Target, PAAR motif protein: MKYTVEEGQHLAAKFMAKHAARPIKGTYDLATLGARTRLGGEVATASSSIKVSGHRNACVGDWVRYPDGTESKIISGAGASLTHQGLPIAIVGSATDNGDTIISSLQSSSQIREYADDNGIPGLLQPGFEVPFTSSESKTSR

Starting minibinder: MKYKYTSLFVSDKDEGPVYALPTRNAEVVEQTEDEVILRYENGDELVLDVLPGYEVEAVSYKVEEE

The predicted pose of the binder on its target:
Amino acid sequence: MKYTVEEGQHLAAKFMAKHAARPIKGTYDLATLGARTRLGGEVATASSSIKVSGHRNACVGDWVRYPDGTESKIISGAGASLTHQGLPIAIVGSATDNGDTIISSLQSSSQIREYADDNGIPGLLQPGFEVPFTSSESKTSR
Amino acid sequence: MKYKYTSLFVSDKDEGPVYALPTRNAEVVEQTEDEVILRYENGDELVLDVLPGYEVEAVSYKVEEE
């Protein structure tokens, strides 16, 4: 089937307008190498293979470094919604083990978004959350 | 791909909507039952692992810019 650019844009816009009416519960930028934290730290490692806008994204387990040379560890992230090797991706709002929080990202081109009527992301921003491996053992586990 | 807006809508097959992943300047280059791959204009990629029991609907919108 073939349609014009105008027709395809119209169909996509109608779909997006349907979702635009849904109340948003939260929106969280993926956190990059170089993201800033509330206590003045900077995300110093980014062990994921995910890059957005030229910036590598950090995961739970990556490090924040402070001007005094100390470090903290990222301990919460996007929960089950986006992972790298079973580790949740870090987002704006992620906590560190010294009580710090990621407050910005170097990119806003990719985000995690919850709507108020969503069922909830398992482990979102929960320290120590481990992504479940379990579900049906059928062909979806490959 | 210029000015492409792509959103992934992720649902639990039994329980319904879970979250969305809105992106800019990216497009779906592969979608299977187990993963969705987005590629950004600069060649960067994001791989979404689709957990068992989840499904993804991708919506892309390309705008022309003068």

All structures and binding effects described here were predicted by computation, and none was measured.

## Round 1

The binder replacements were Phe9 to Tyr and Asp44 to Ala. Phe9 lay against target Phe15, His19 and Tyr115, while Asp44 touched target Lys51 and hydrogen-bonded to the Gly54 backbone. Predicted affinity was far lower, and the starting design remained the parent. No reliable complex emerged, so the cost may have come from either burying a hydroxyl or losing the aspartate's bond.

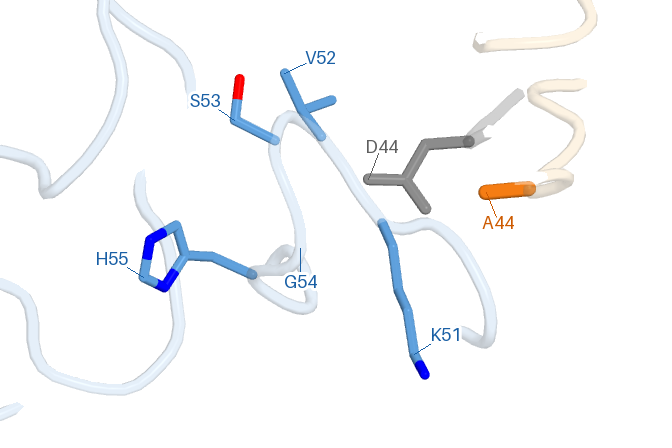
Asp44 to Ala beside target Lys51 and Gly54, with the old side chain gray, the new one orange and target residues blue. Throughout, dashed lines are the polar contacts of just the one model drawn; some don't hold up in repeat predictions, and the text doesn't count them.

## Round 2

Strand 2 received Pro17 to Thr, Pro22 to Thr and Arg24 to Lys, and strand 5 received Asp49 to Glu. The first three bonded through their backbones to target Asn119, Gln111 and Ser109, respectively; Asp49 grazed target Thr83. The calculation favored the set, which became the parent.

Glu49 lay against target Thr83 and His84 and hydrogen-bonded to Thr83 and the Gln85 backbone, so its longer reach may have helped. Thr17 shifted to target Asp118 and Gly120, while binder positions 22 and 24 kept their backbone pairing.

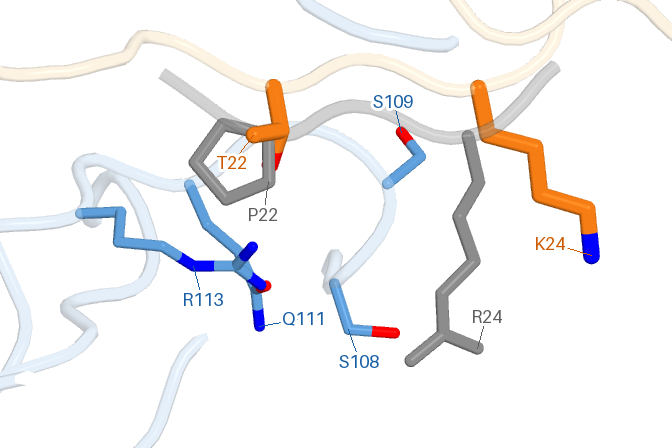
Pro22 to Thr and Arg24 to Lys near target Ser109, Gln111 and Arg113.

## Round 3

Ser7 to Glu accompanied Ala20 to Val. Ser7, on strand 1, scarcely reached target Met16, and Ala20 paired backbones with target Arg113. A predicted gain carried both forward. Glu7 formed a salt bridge with target Arg113, and Val20 added contact with target Arg113 and Tyr115. Charge pairing was a plausible benefit, though this round could not separate the replacements.

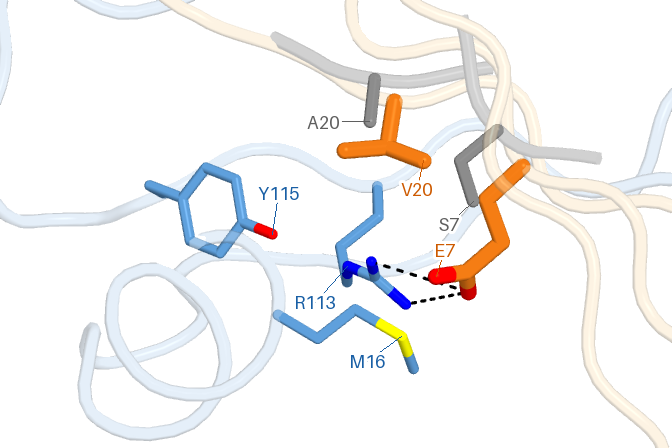
Ala20 to Val and Ser7 to Glu with target Met16, Arg113 and Tyr115.

## Round 4

This round combined Phe9 to Trp, Tyr19 to Phe, Val20 to Leu and Tyr61 to Arg. Phe9 and Tyr61 rested on the target helix around Phe15 and Met16, Tyr19 hydrogen-bonded to the target's Ala80 backbone, and Val20 touched target Arg113 and Tyr115. The predicted effect was negative, and the parent stayed.

Trp9 reached target Tyr115, but Leu20 lost it, Phe19 lacked the bonding hydroxyl, and Arg61 only skimmed target Met16. Binder Glu7 also lost its salt bridge, perhaps through crowding.

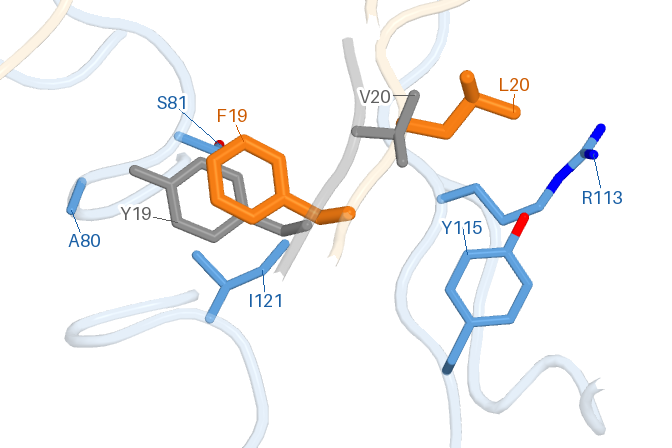
Tyr19 to Phe and Val20 to Leu among target Ala80, Ser81, Arg113 and Tyr115.

## Round 5

Thr17 to Lys and Val20 to Ile altered strand 2, where Thr17 met target Asp118 and Gly120 and Val20 met target Arg113 and Tyr115. The pair was predicted to diminish binding and was dropped. Lys17 traded target Gly120 for Asn119. Ile20 kept its backbone bond but lost side-chain contact with target Arg113, possibly because extra bulk fitted poorly.

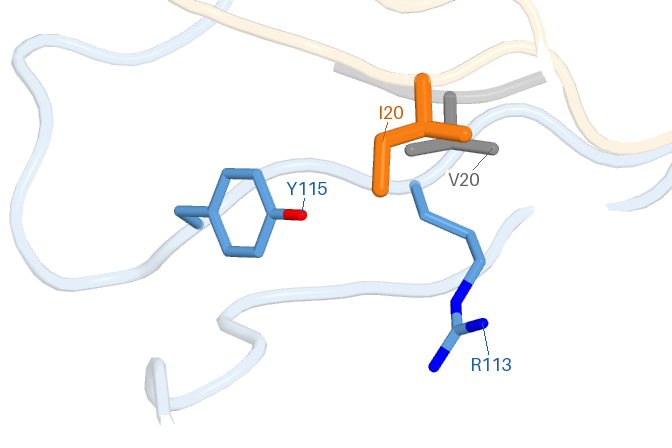
Val20 to Ile beside target Arg113 and Tyr115.

## Round 6

Leu21 to Gln came with Glu45 to Tyr. Leu21 sat against target Ile112, and Glu45, on strand 5, paired backbones with target Lys51. The predicted loss was large, so neither was kept. Gln21 still touched target Ile112, but a polar amide probably suited that nonpolar surface poorly. Tyr45 lost the backbone pairing, another possible cause.

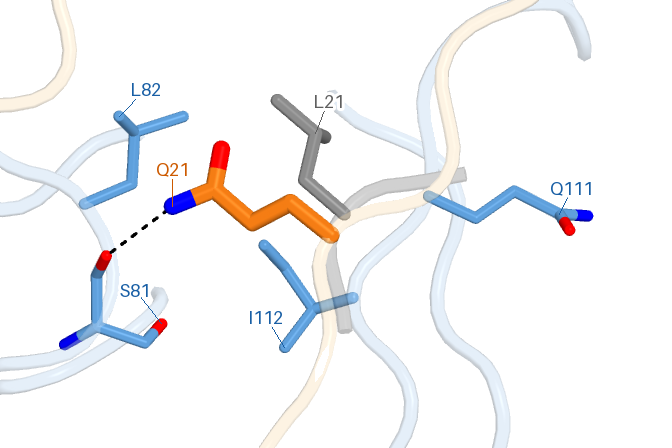
Leu21 to Gln near target Leu82 and Ile112.

## Round 7

Pro52 to Glu changed a loop residue resting on target Phe133, and Tyr54 to Phe changed one grazing target Ala80 and Pro122. Predicted affinity was about the same, and the parent stood. Glu52 barely reached target Phe133 and Phe54 made no lasting contact, suggesting that this edge contributed little.

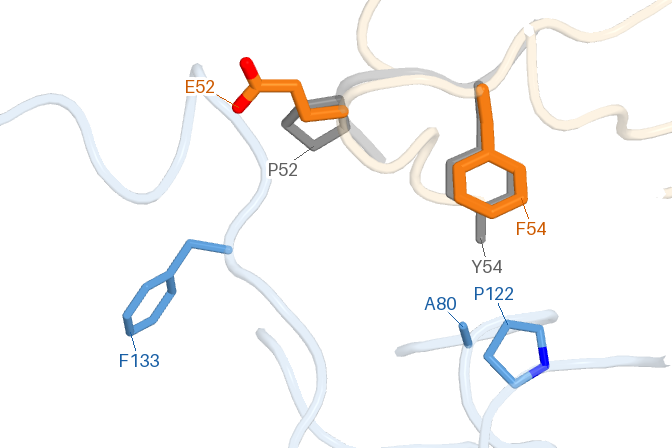
Pro52 to Glu and Tyr54 to Phe with target Ala80, Pro122 and Phe133.

## Round 8

The replacements were Glu15 to Gly, Thr23 to Ala and Val47 to Ile. The old residues only brushed the target, near Asn119, Ser109 and Ile50, respectively. Predicted affinity was higher, making this the parent.

The new residues remained marginal. Elsewhere, binder Phe9 reached target Met16, binder Tyr19 bonded to the target's Ser81 backbone, and the binder's Thr22 backbone bonded to target Ser110. The binder may have settled differently, but the contacts singled out no replacement.

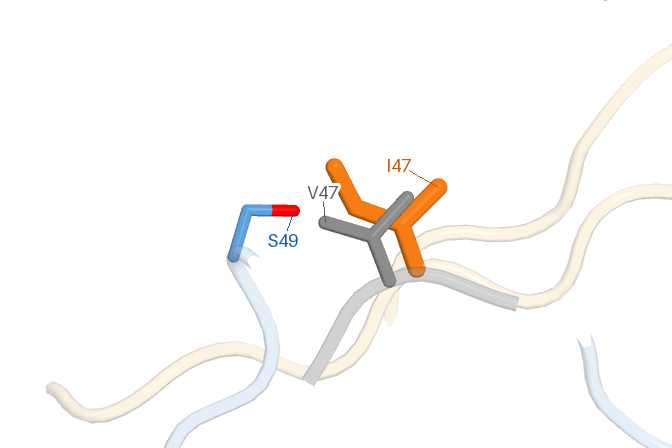
Val47 to Ile beside target Ser49.

## Round 9

Thr17 to His, Asn42 to Lys, Glu45 to Trp and Glu49 to His came together. Thr17 hydrogen-bonded to target Gly120, Glu45 to target Lys51, and Glu49 to target Thr83 and Gln85; Asn42 skimmed target Ser53 and Gly54. The calculation disfavored the set, leaving the parent unchanged.

His17 touched target Arg22 and paired backbones with target Asn119, while Lys42 made no stable contact. Trp45 and His49 lost their predecessors' hydrogen bonds, and this loosening of strand 5 probably outweighed the additions.

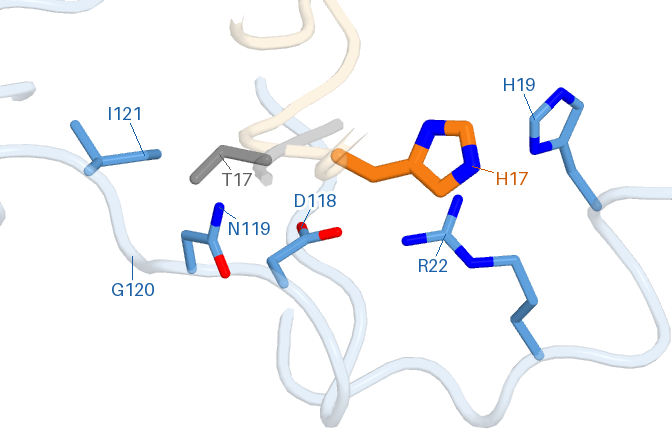
Thr17 to His near target Arg22, Asn119 and Gly120.

## Round 10

Val18 to Glu was paired with Glu57 to Phe. Val18 touched target Tyr115 and bonded through its backbone to target Asp118; Glu57 lay on target Phe15. The predicted effect was neutral, and neither was retained. Glu18 gained a hydrogen bond to target His19 and a salt bridge with target Arg22, while Phe57 stayed on target Phe15. The cost of stripping water from the charges may have offset the new bonds.

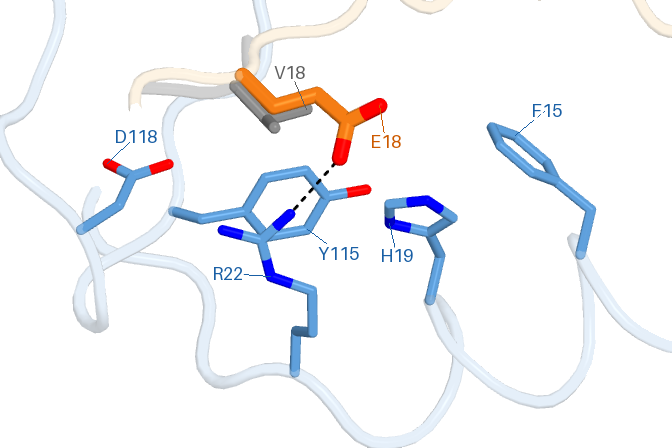
Val18 to Glu among target His19, Arg22, Tyr115 and Asp118.

## Round 11

Val20 to Leu and Glu49 to Asn changed residues touching target Arg113 and Tyr115 and the target's Thr83 to Gln85 loop, respectively. Predicted affinity was much lower, and the parent stayed. No dependable binding arrangement was found. Asparagine may have been too short for glutamate's bonds, or leucine too bulky.

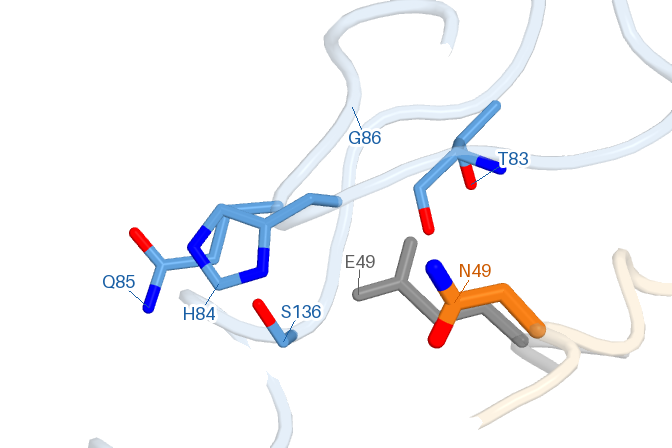
Glu49 to Asn, laid onto the parent's pose, near target Thr83, His84 and Gln85.

## Round 12

Glu7 to Leu accompanied Val59 to Tyr. Glu7 touched target Met16 and formed the salt bridge to target Arg113; Val59, on strand 6, nestled against target Ala12, Phe15 and Met16. This brought a predicted loss, and both were discarded. Leu7 made no lasting contact, and Tyr59 shifted to target Leu11 and Ala12. Binder Phe9 and Glu57 also lost helix contacts, so both the missing charge and the larger ring may have mattered.

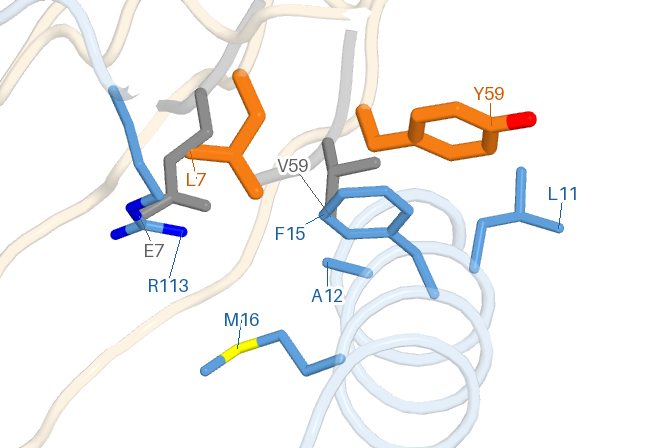
Val59 to Tyr and Glu7 to Leu with target Leu11, Ala12, Phe15, Met16 and Arg113.

## Round 13

The replacements were Tyr40 to Phe and Lys62 to Leu. Tyr40, on strand 4, touched target Val52 and hydrogen-bonded to target Ser110; Lys62 had no regular target partner. The pair was predicted to boost binding and entered the parent.

Phe40 stayed on target Val52, suggesting that the hydroxyl was dispensable, and Leu62 remained off the interface. Binder Leu21 took over from binder Leu46 against target Leu82. These contacts did not clearly explain the gain.

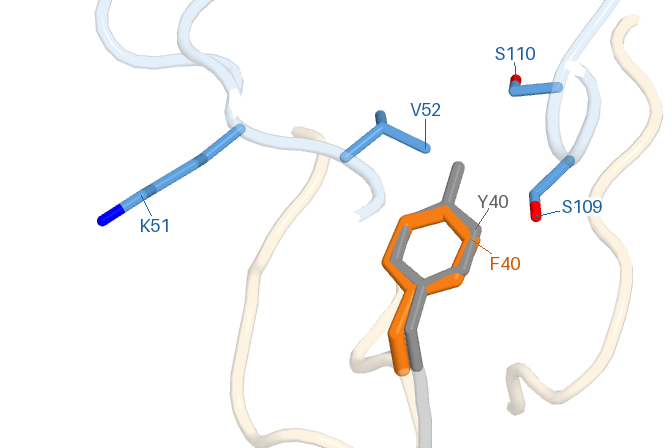
Tyr40 to Phe near target Val52 and Ser110.

## Round 14

This round combined Asn42 to Phe, Leu48 to Tyr and Glu49 to Asn. Asn42 grazed target Ser53 and Gly54, Leu48 rested on target Leu82, and Glu49 bonded to target Thr83 and Gln85. The calculation strongly disfavored them, and none was kept.

Tyr48 bonded to the target's Ser81 backbone while binder Tyr19 lost that bond, suggesting competition. Neither Phe42 nor Asn49 held contact. Asn49 had also featured in round 11's large predicted loss, which cast suspicion on it without isolating it.

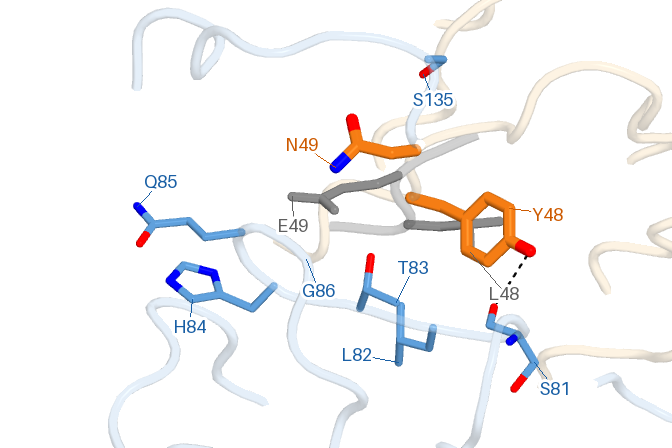
Glu49 to Asn and Leu48 to Tyr along target Ser81, Leu82, Thr83, His84 and Gln85.

## Round 15

Gly15 to Ser, Lys24 to Leu and Leu51 to Phe came next. Gly15 and Lys24 bonded through their backbones to target Asn119 and Ser109, respectively, and Leu51 touched target Ala80 and Val131. Predicted affinity was lower, so the parent remained.

Leu24 preserved lysine's contacts, but Ser15 lost its bond. Phe51 exchanged target Ala80 for Thr83, and binder Pro52 left target Phe133. The larger side chains may have disturbed the binder loops around positions 15 and 51.

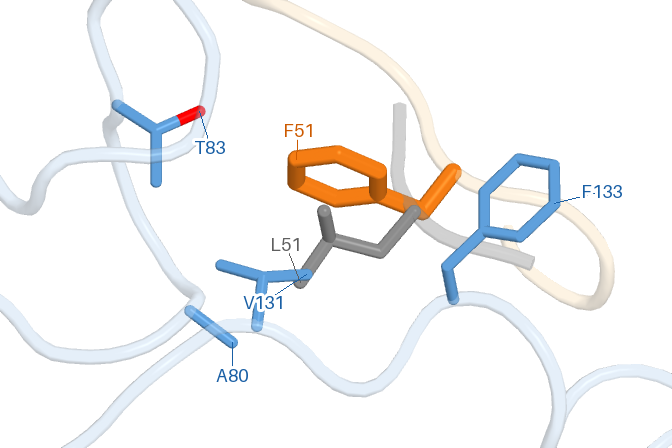
Leu51 to Phe among target Ala80, Thr83, Val131 and Phe133.

## Round 16

Val20 to Ala was tested alone. Val20 paired backbones with target Arg113 and leaned on target Arg113 and Tyr115. The predicted effect was positive, and alanine was carried forward.

Ala20 kept only the backbone pairing, but binder Tyr5 gained a hydrogen bond to target Arg113, the binder's Val18 backbone bonded to target Arg22, and binder Leu21 regained target Ile112. The smaller residue probably let its neighbors settle, implying that Glu7 had driven round 3's predicted gain.

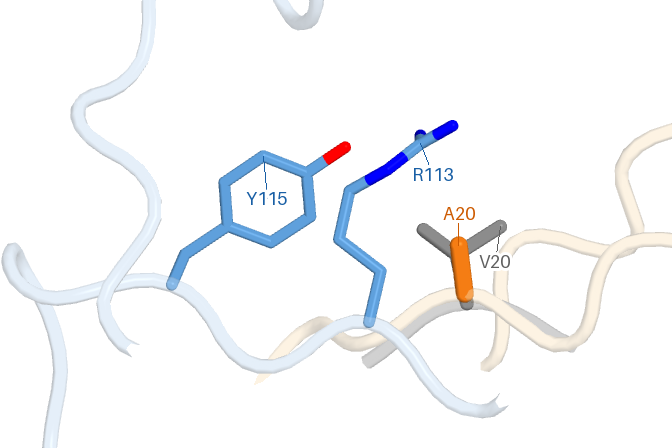
Val20 to Ala beside target Arg113 and Tyr115.

## Round 17

Val18 to Glu was the sole replacement, at a position whose backbone bonded to target Arg22 and Asp118. Predicted affinity was essentially unchanged, so valine stayed. Glu18 touched target His19 and formed a salt bridge with target Arg22, but binder Tyr5, Thr17 and Leu21 lost contacts, possibly cancelling the benefit. As in round 10, the added salt bridge came with no net predicted gain.

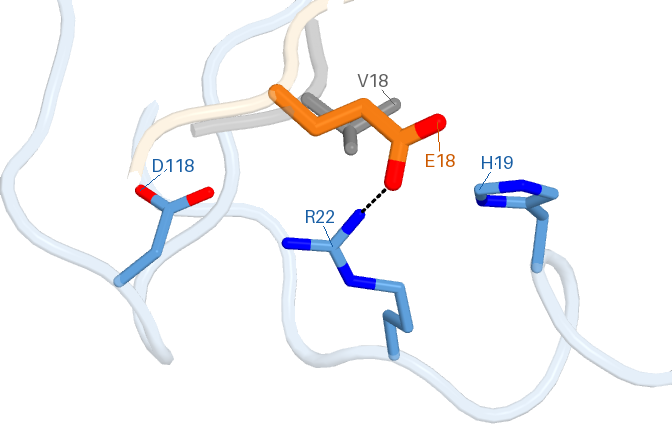
Val18 to Glu near target His19, Arg22 and Asp118.

## What the predictions favor

The best design came from round 16, with far higher predicted affinity than the start. It carried Ser7 to Glu, Glu15 to Gly, Pro17 to Thr, Pro22 to Thr, Thr23 to Ala, Arg24 to Lys, Tyr40 to Phe, Val47 to Ile, Asp49 to Glu and Lys62 to Leu.

Final sequence: MKYKYTELFVSDKDGGTVYALTAKNAEVVEQTEDEVILRFENGDELILEVLPGYEVEAVSYLVEEE

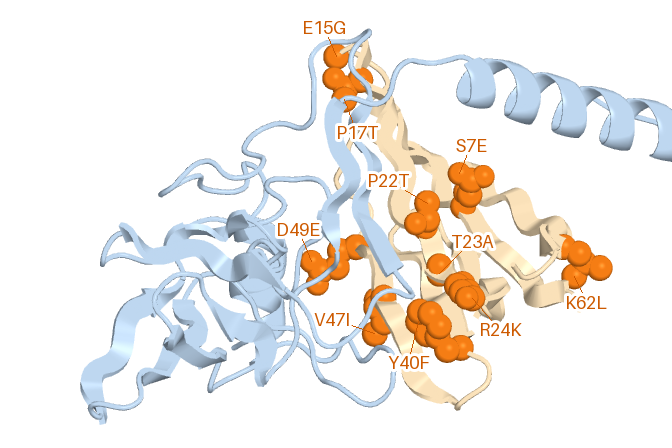
The final complex, with the target pale blue, the binder pale orange and side chains that differ from the start as orange spheres.

The predictions favored a binder whose strand 2 paired backbones with target Ser109, Gln111 and Arg113. Along that strand, they favored a small alanine at 20, a hydrogen-bonding tyrosine at 19 and a nonpolar leucine at 21. Only the preference for alanine over valine was tested in isolation; the others were inferred from grouped replacements.

Acidic side chains were favored at binder position 7, opposite target Arg113, and at 49, where glutamate reached target Thr83 and Gln85. Binder Asp44 and Glu45 held the target segment from Lys51 to Gly54. Nonpolar contact came from binder Phe9 and Val59 on the target helix, binder Phe40 on target Val52, binder Leu48 on target Leu82, and binder Leu51 on target Ala80 and Val131.

The calculation disfavored designs that added bulk at binder positions 20, 45, 48, 51 or 59, made 21 polar, or removed the acids at 7, 44 or 49. New contacts brought no predicted benefit in those designs, probably because established ones were lost in exchange.